The surface covered by this nanobody lies on a DUF3168 domain-containing protein from Sphingomonas. It is built from strands and adjoining loops, and it displays two tryptophans and two arginines among smaller aliphatic residues.

Target sequence: MTAREALRAGLMAALRPALTPLGVALFDAVPVRASVPQAVLGEPSDSDWGAAGIEGRELRVVLTLTDEGEQPRRLRTCVQAAEAVGLADVLADGWRVAALSVTATRMGKTGARWTASVEWRVRLWRAGQ

Starting nanobody sequence: QVQLVESGGGLVQAGGSLRLSCAASGIISRINVNGWYRQAPGKERELVAGIITSDGYTYYADSVKGRFTISRDNAKNTVYLQMNSLKPEDTAVYYCAAVIFGERINIYWGQGTQVTVSS

The two are predicted to dock like this:
Amino acid sequence: MTAREALRAGLMAALRPALTPLGVALFDAVPVRASVPQAVLGEPSDSDWGAAGIEGRELRVVLTLTDEGEQPRRLRTCVQAAEAVGLADVLADGWRVAALSVTATRMGKTGARWTASVEWRVRLWRAGQ
Amino acid sequence: QVQLVESGGGLVQAGGSLRLSCAASGIISRINVNGWYRQAPGKERELVAGIITSDGYTYYADSVKGRFTISRDNAKNTVYLQMNSLKPEDTAVYYCAAVIFGERINIYWGQGTQVTVSS
């Protein structure tokens, strides 16, 4: 299992209990149709962060949240919940979390919809084989 | 920044045991993983064992699992490698390592200690 697959699974597992009680429809692929508020976890990007005997990956991933209304009050609450999630120390296939941080949060309105994004930088490592 | 001093190497008969020690000093609070590596003549340096400083989780190369044990004495800032059931193929220079996570993974090395296993 790749670091990207492990991170996606780990973030979905962390986001679901944080967002589902707020009525958020959470997806890991862009849905054809969905109610608001909704959130889509994008594909992680990754780069080498390793060293001798240590498999290390640095990943960036964005959660995109969408809502409607005159003010983004509900969306702000969802964003705050997303920003607060943590990851388990060990993810799938032995990937361990070395760092997790929110690197950007953005919010804006396009037409009748409010859109927000939360970006994480994650560093994962695994003992080499 | 981090200084590592190994001791405990030597000559031992196959089937015997040795215990390596590594005393760490300097900016040791930033060490994320302590490890042991080894390098045999004509080969690349390879991981032997590691211990995560935050939770004590240990991991081993397949070739040493069940025979070698890494441990850490936090009060003395000392890392140990207990080497049991030694084989001639364990003959190498053993290096203590301190691994610090940052923008890159940085590994600080000791000078190494020779372990020779005779048949």

Residues are numbered sequentially along each chain, not by an antibody convention. Nothing here is measured: the structures are computed, and each outcome is inferred from how a predictive model scores the interface. Each round modifies the parent, the best design so far.

The first round makes Phe101→Tyr + Ile105→Met in the binder's CDR3. Phe101 rests against target Trp49, Ala98 and Trp125, and Ile105 against target Trp49, Gly50, Ala51 and Ile54. The pair is predicted to be beneficial and becomes the parent. Tyr101 adds a hydrogen bond to Trp125, while the flexible Met105 trades Gly50 for Trp125. Either could account for the gain.

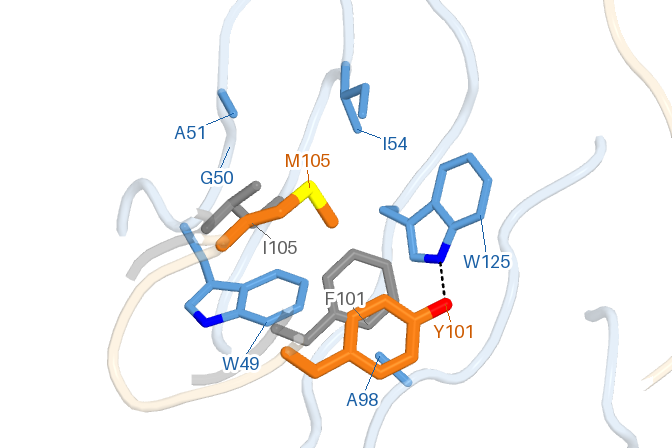
Phe101→Tyr and Ile105→Met near target Trp49, Ile54 and Trp125, with old side chains gray, new ones orange and target residues blue. These views use one predicted model apiece and draw its polar contacts as dashes; the text goes by what most predictions agree on, which may be fewer bonds.

Next comes Val33→Phe + Tyr101→Phe + Ile107→Val. Val33, in CDR1, touches only target Trp125, Tyr101 hydrogen-bonds to that residue, and Ile107 meets target Ala51. This design is far superior by the score and is carried forward. Phe33 spans target Ile54, Trp125 and Ala127, while Val107 and framework Trp109 settle against target Ala52. Broader nonpolar coverage plausibly outweighs the lost hydrogen bond, although no single substitution can be credited.

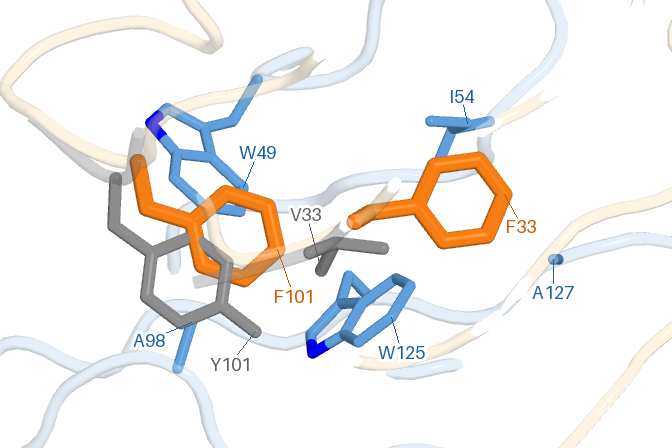
Val33→Phe and Tyr101→Phe beside target Trp49, Ile54, Trp125 and Ala127.

In round three, Phe33→Pro + Tyr57→Phe replaces the ring covering target Ile54, Trp125 and Ala127, along with a CDR2 tyrosine lying against target Arg96. The combination is predicted to be deleterious. Pro33 loses Ala127, and Phe57 only grazes Arg96 and Ala127. Thinner packing is a likely cause, and proline may also strain CDR1.

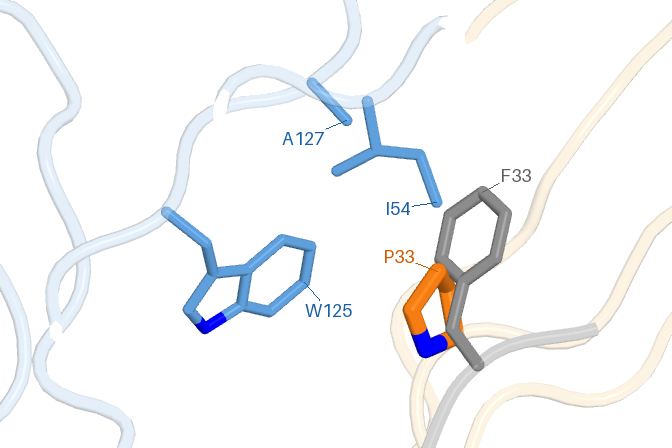
Phe33→Pro with target Ile54, Trp125 and Ala127.

Ile52→Ala + Val99→Ile follows. Binder Ile52 contacts target Arg96 and Trp125, whereas Val99 just brushes target Ile54. Superior by the score, the variant becomes the new parent. Binder Ala52 retains Trp125, Ile99 stays marginal, and Tyr57 now reaches Trp125 as well. The smaller side chain may make room for that tyrosine, though a contribution from Ile99 cannot be excluded.

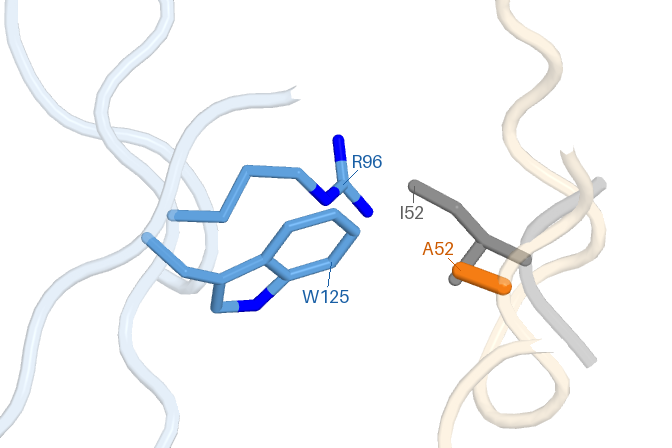
Ile52→Ala with target Arg96 and Trp125.

Round five introduces Tyr57→Arg + Arg104→Tyr. Tyr57 lies across target Arg96 and Trp125, and Arg104 makes slight contact with target Trp49. The predicted effect is neutral, so the parent stays. Arg57 hardly engages Arg96, and Tyr104 remains peripheral. Binder Ser54, however, gains a hydrogen bond to Arg96 and binder Tyr59 picks up Trp125, which may compensate.

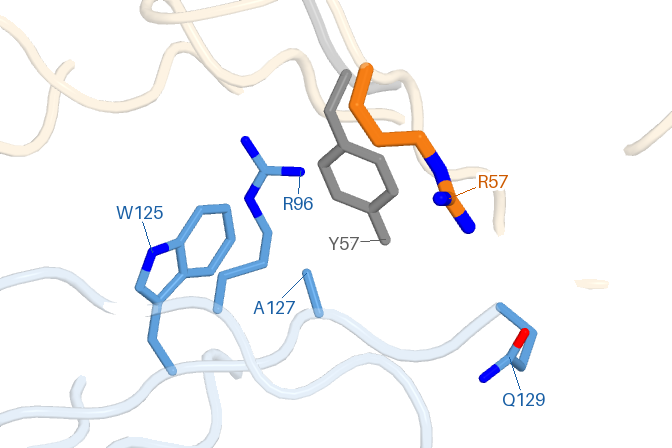
Tyr57→Arg near target Arg96, Trp125 and Ala127.

With Phe101→Leu + Arg104→Tyr, the same peripheral substitution accompanies replacement of the ring against target Trp49, Ala98 and Trp125. The result is inferior by the score. Leu101 reaches all three, but binder Ala52 and Tyr57 lose Trp125. Since Tyr104 was tolerated in the previous round, leucine is the likelier cause, perhaps because a flat ring fits the tryptophans better.

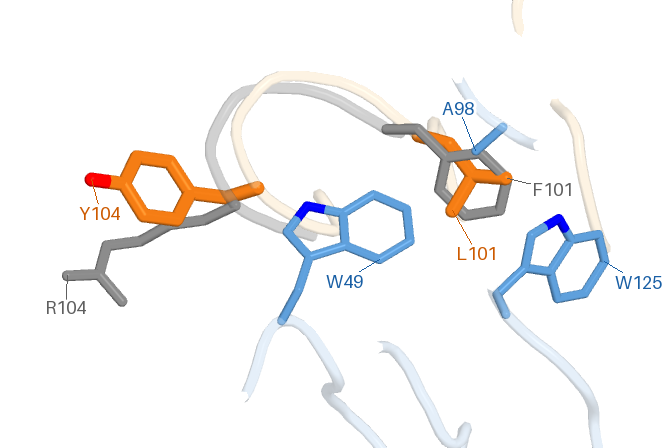
Phe101→Leu and Arg104→Tyr with target Trp49, Ala98 and Trp125.

Ser54→Gly + Arg104→Lys alters two binder residues that merely skim the target, at Arg96 and Trp49 respectively. These substitutions are predicted to be neutral and are not retained. Gly54 makes no steady contact, and Lys104 is as marginal as the arginine, suggesting that neither side chain contributes much.

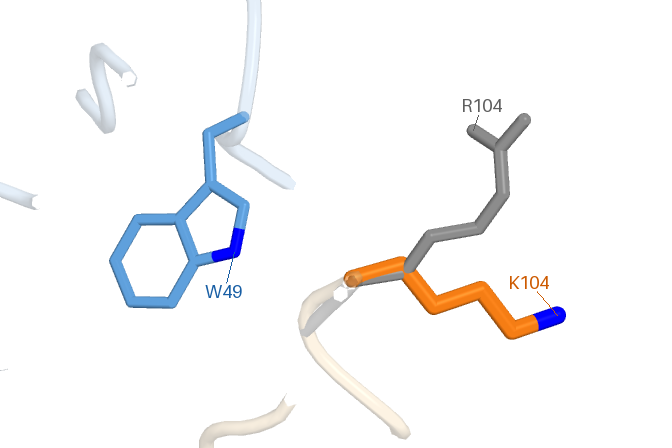
Arg104→Lys beside target Trp49.

Round eight combines Arg104→Lys + Met105→Ile. Arg104 sits at the edge of target Trp49, while Met105 lies along target Trp49, Gly50, Ala51 and Ile54. The design is inferior to the parent by the score. Both new residues keep the same partners, so the contacts offer no explanation. The earlier tolerance of Lys104 points to Ile105, whose branched shape may fit this loop less comfortably.

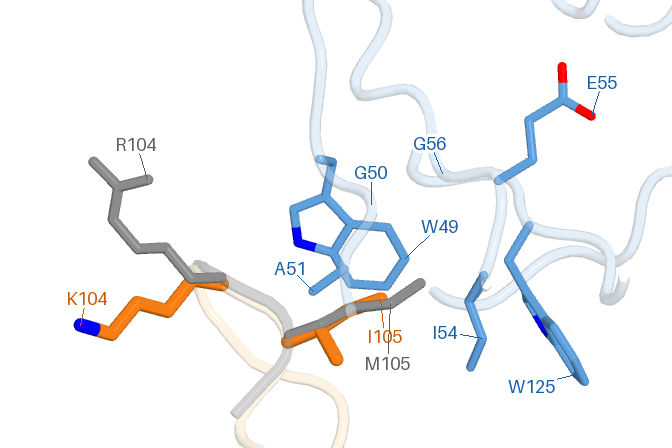
Arg104→Lys and Met105→Ile near target Trp49, Gly50, Ala51 and Ile54.

In Ser54→Asn + Gly102→Leu, the binder serine grazes target Arg96, and the glycine hydrogen-bonds through its backbone to target Trp49 and Arg123. The score is essentially unchanged, and the parent stands. Asn54 remains marginal, and Leu102 preserves both bonds, presumably because they depend on the main chain and leave room for a side chain.

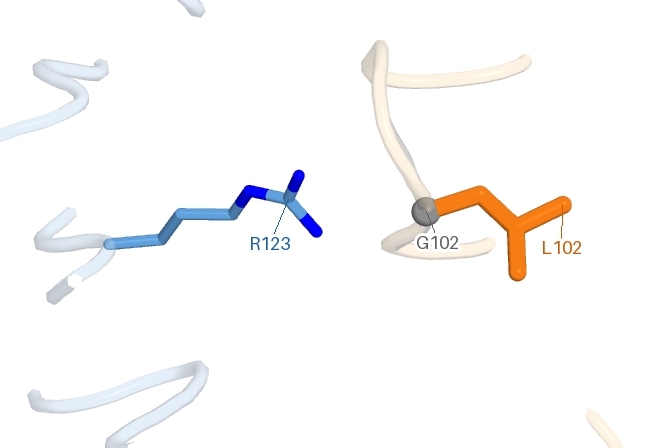
Gly102→Leu beside target Arg123.

The tenth round makes Phe101→Asp + Glu103→Lys. Phe101 covers target Trp49, Ala98 and Trp125, and Glu103 forms a backbone hydrogen bond to Trp49. The pair is predicted to be strongly deleterious. No reliable binding arrangement emerges, so new contacts cannot be assigned. Burying a carboxylate among tryptophans should be costly, and lysine may be repelled by target Arg123, which paired with Glu103 in the starting design.

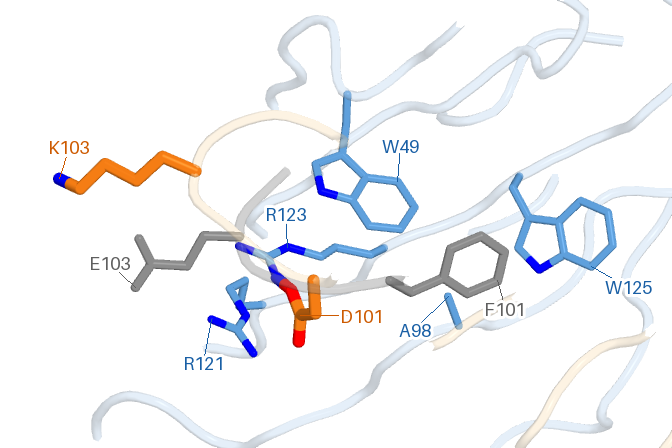
Phe101→Asp and Glu103→Lys with target Trp49, Arg121, Arg123 and Trp125.

Ile99→Val + Gly102→Arg + Met105→Ile changes three CDR3 positions. Ile99 brushes target Ile54, Gly102 bonds to target Trp49 and Arg123, and Met105 covers the target loop from Trp49 to Ile54. By the score, this variant is inferior. Val99 takes over Ile54 from position 105, Arg102 keeps the backbone bonds, and binder Arg104 gains a salt bridge to target Asp48, while binder Val107 loses target Ala52. The liability could be Ile105 again, or the positive charge placed near Arg123.

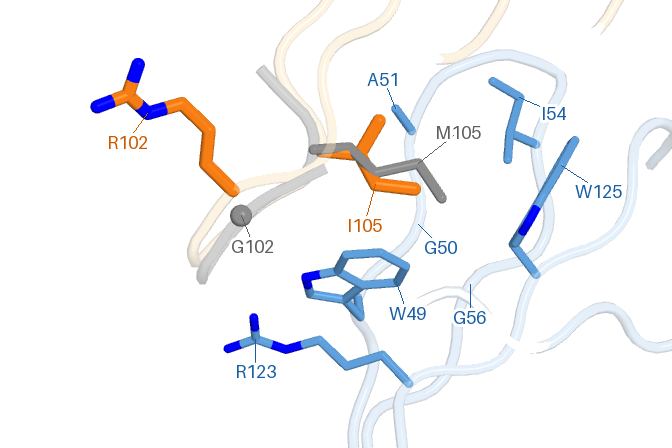
Gly102→Arg and Met105→Ile near target Trp49, Ile54 and Arg123.

Round twelve applies Tyr57→Gly + Phe101→Leu + Gly102→Ala. The two rings share target Trp125, Tyr57 also meets target Arg96, and Gly102 bonds to target Trp49 and Arg123. A deleterious effect is predicted. Gly57 scarcely reaches Arg96, Ala102 bonds only to Trp49, and although Leu101 keeps its partners, binder Ala52 again loses Trp125. Reduced packing around that tryptophan is a reasonable explanation.

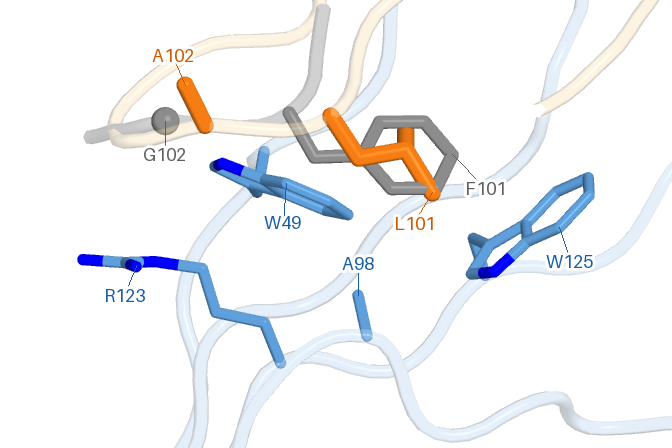
Phe101→Leu and Gly102→Ala with target Trp49, Ala98, Arg123 and Trp125.

Phe33→Val + Ala52→Val + Met105→Ile places a branched side chain in each CDR. Phe33 spans target Ile54, Trp125 and Ala127, binder Ala52 touches Trp125, and Met105 lines the target loop beginning at Trp49. The design is far inferior by the score. Val33 reaches only Trp125, and while Val52 and Ile105 keep their partners, binder Tyr57 loses Trp125 and binder Val107 loses target Ala52. Several packing defects probably add together.

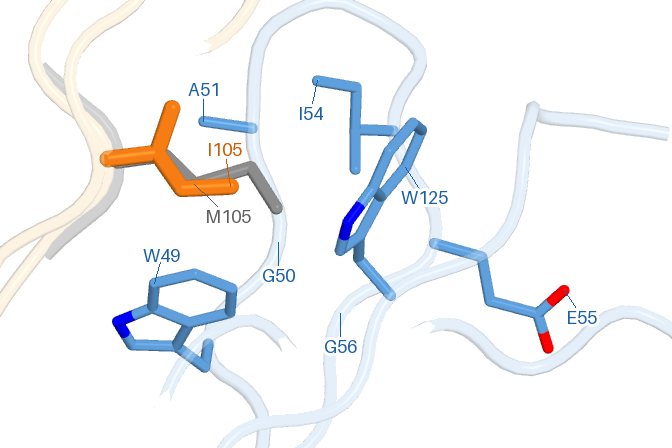
Met105→Ile with target Trp49, Gly50, Ala51 and Ile54.

The next round, Phe33→Asn + Tyr59→Phe, replaces the ring over target Ile54, Trp125 and Ala127 and a CDR2 tyrosine against target Ala127 and Gly128. It is predicted to be neutral, leaving the parent in place. Asn33 touches only Trp125, but Phe59 now contacts Ile54, Trp125 and Ala127. One ring appears to stand in for the other, so covering this patch may matter more than which position does it.

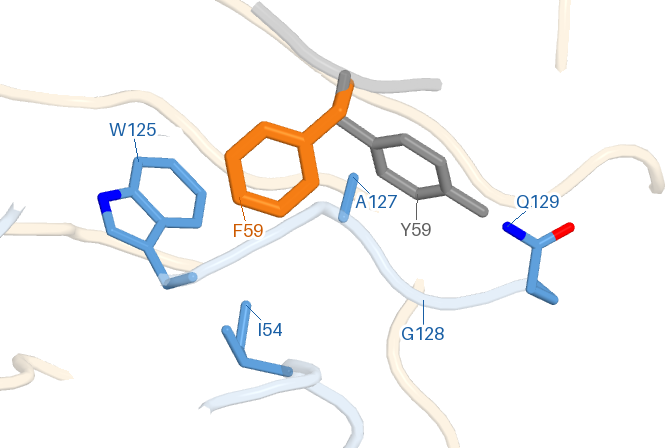
Tyr59→Phe with target Ile54, Trp125, Ala127 and Gly128.

Round fifteen makes Ser54→Asp + Tyr59→Phe + Phe101→Tyr. Binder Ser54 skims target Arg96, Tyr59 meets target Ala127 and Gly128, and Phe101 rests on target Trp49, Ala98 and Trp125. The combination is predicted to be deleterious. Asp54 finds no steady partner, Phe59 keeps the tyrosine's contacts, and Tyr101 restores the hydrogen bond to Trp125. These contacts do not explain the decline.

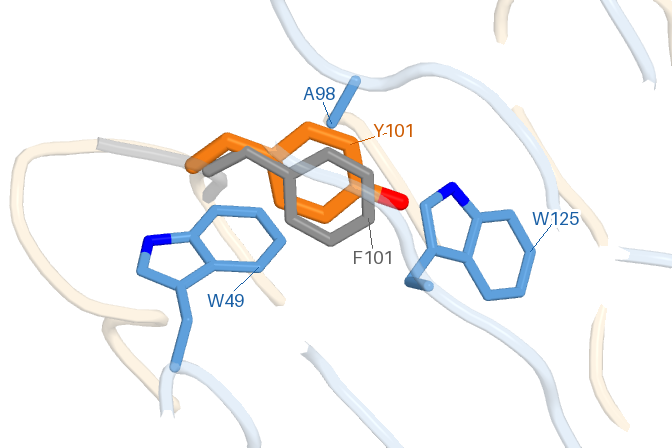
Phe101→Tyr with target Trp49, Ala98 and Trp125.

The best design overall is the product of round four. It carries Val33→Phe + Ile52→Ala + Val99→Ile + Ile105→Met + Ile107→Val, is far superior to the start by the score, and has a confidently predicted interface.

Final nanobody sequence: QVQLVESGGGLVQAGGSLRLSCAASGIISRINFNGWYRQAPGKERELVAGIATSDGYTYYADSVKGRFTISRDNAKNTVYLQMNSLKPEDTAVYYCAAIIFGERMNVYWGQGTQVTVSS

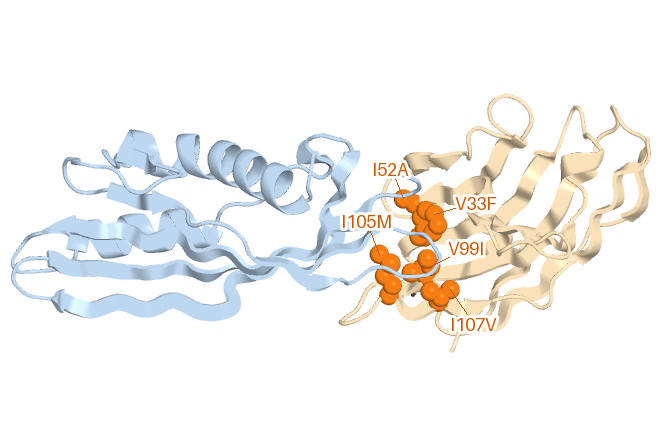
The whole final complex, with the target pale blue, the binder pale orange and side chains that differ from the start as orange spheres.

For this target, the predictions favor close nonpolar packing around its Trp49, Ile54 and Trp125. The binder does best with phenylalanine at 101, methionine at 105, and a ring over target Ile54, Trp125 and Ala127, supplied by Phe33 or possibly Phe59. A small residue at binder position 52 appears to let Tyr57 reach Trp125, while binder Tyr37, Val107 and Trp109 gather around target Ala52.

The modelled polar anchors are the salt bridge from binder Asp55 to target Arg96, the hydrogen bond from Tyr37 to the backbone of target Ala52, and the backbone bonds from binder positions 102 and 103 to target Trp49 and, from 102, Arg123. Binder positions 54 and 104 seem comparatively permissive. The predictions argue against leucine at 101, returning to isoleucine at 105, removing the ring at 33 without a replacement, and above all pairing aspartate at 101 with lysine at 103.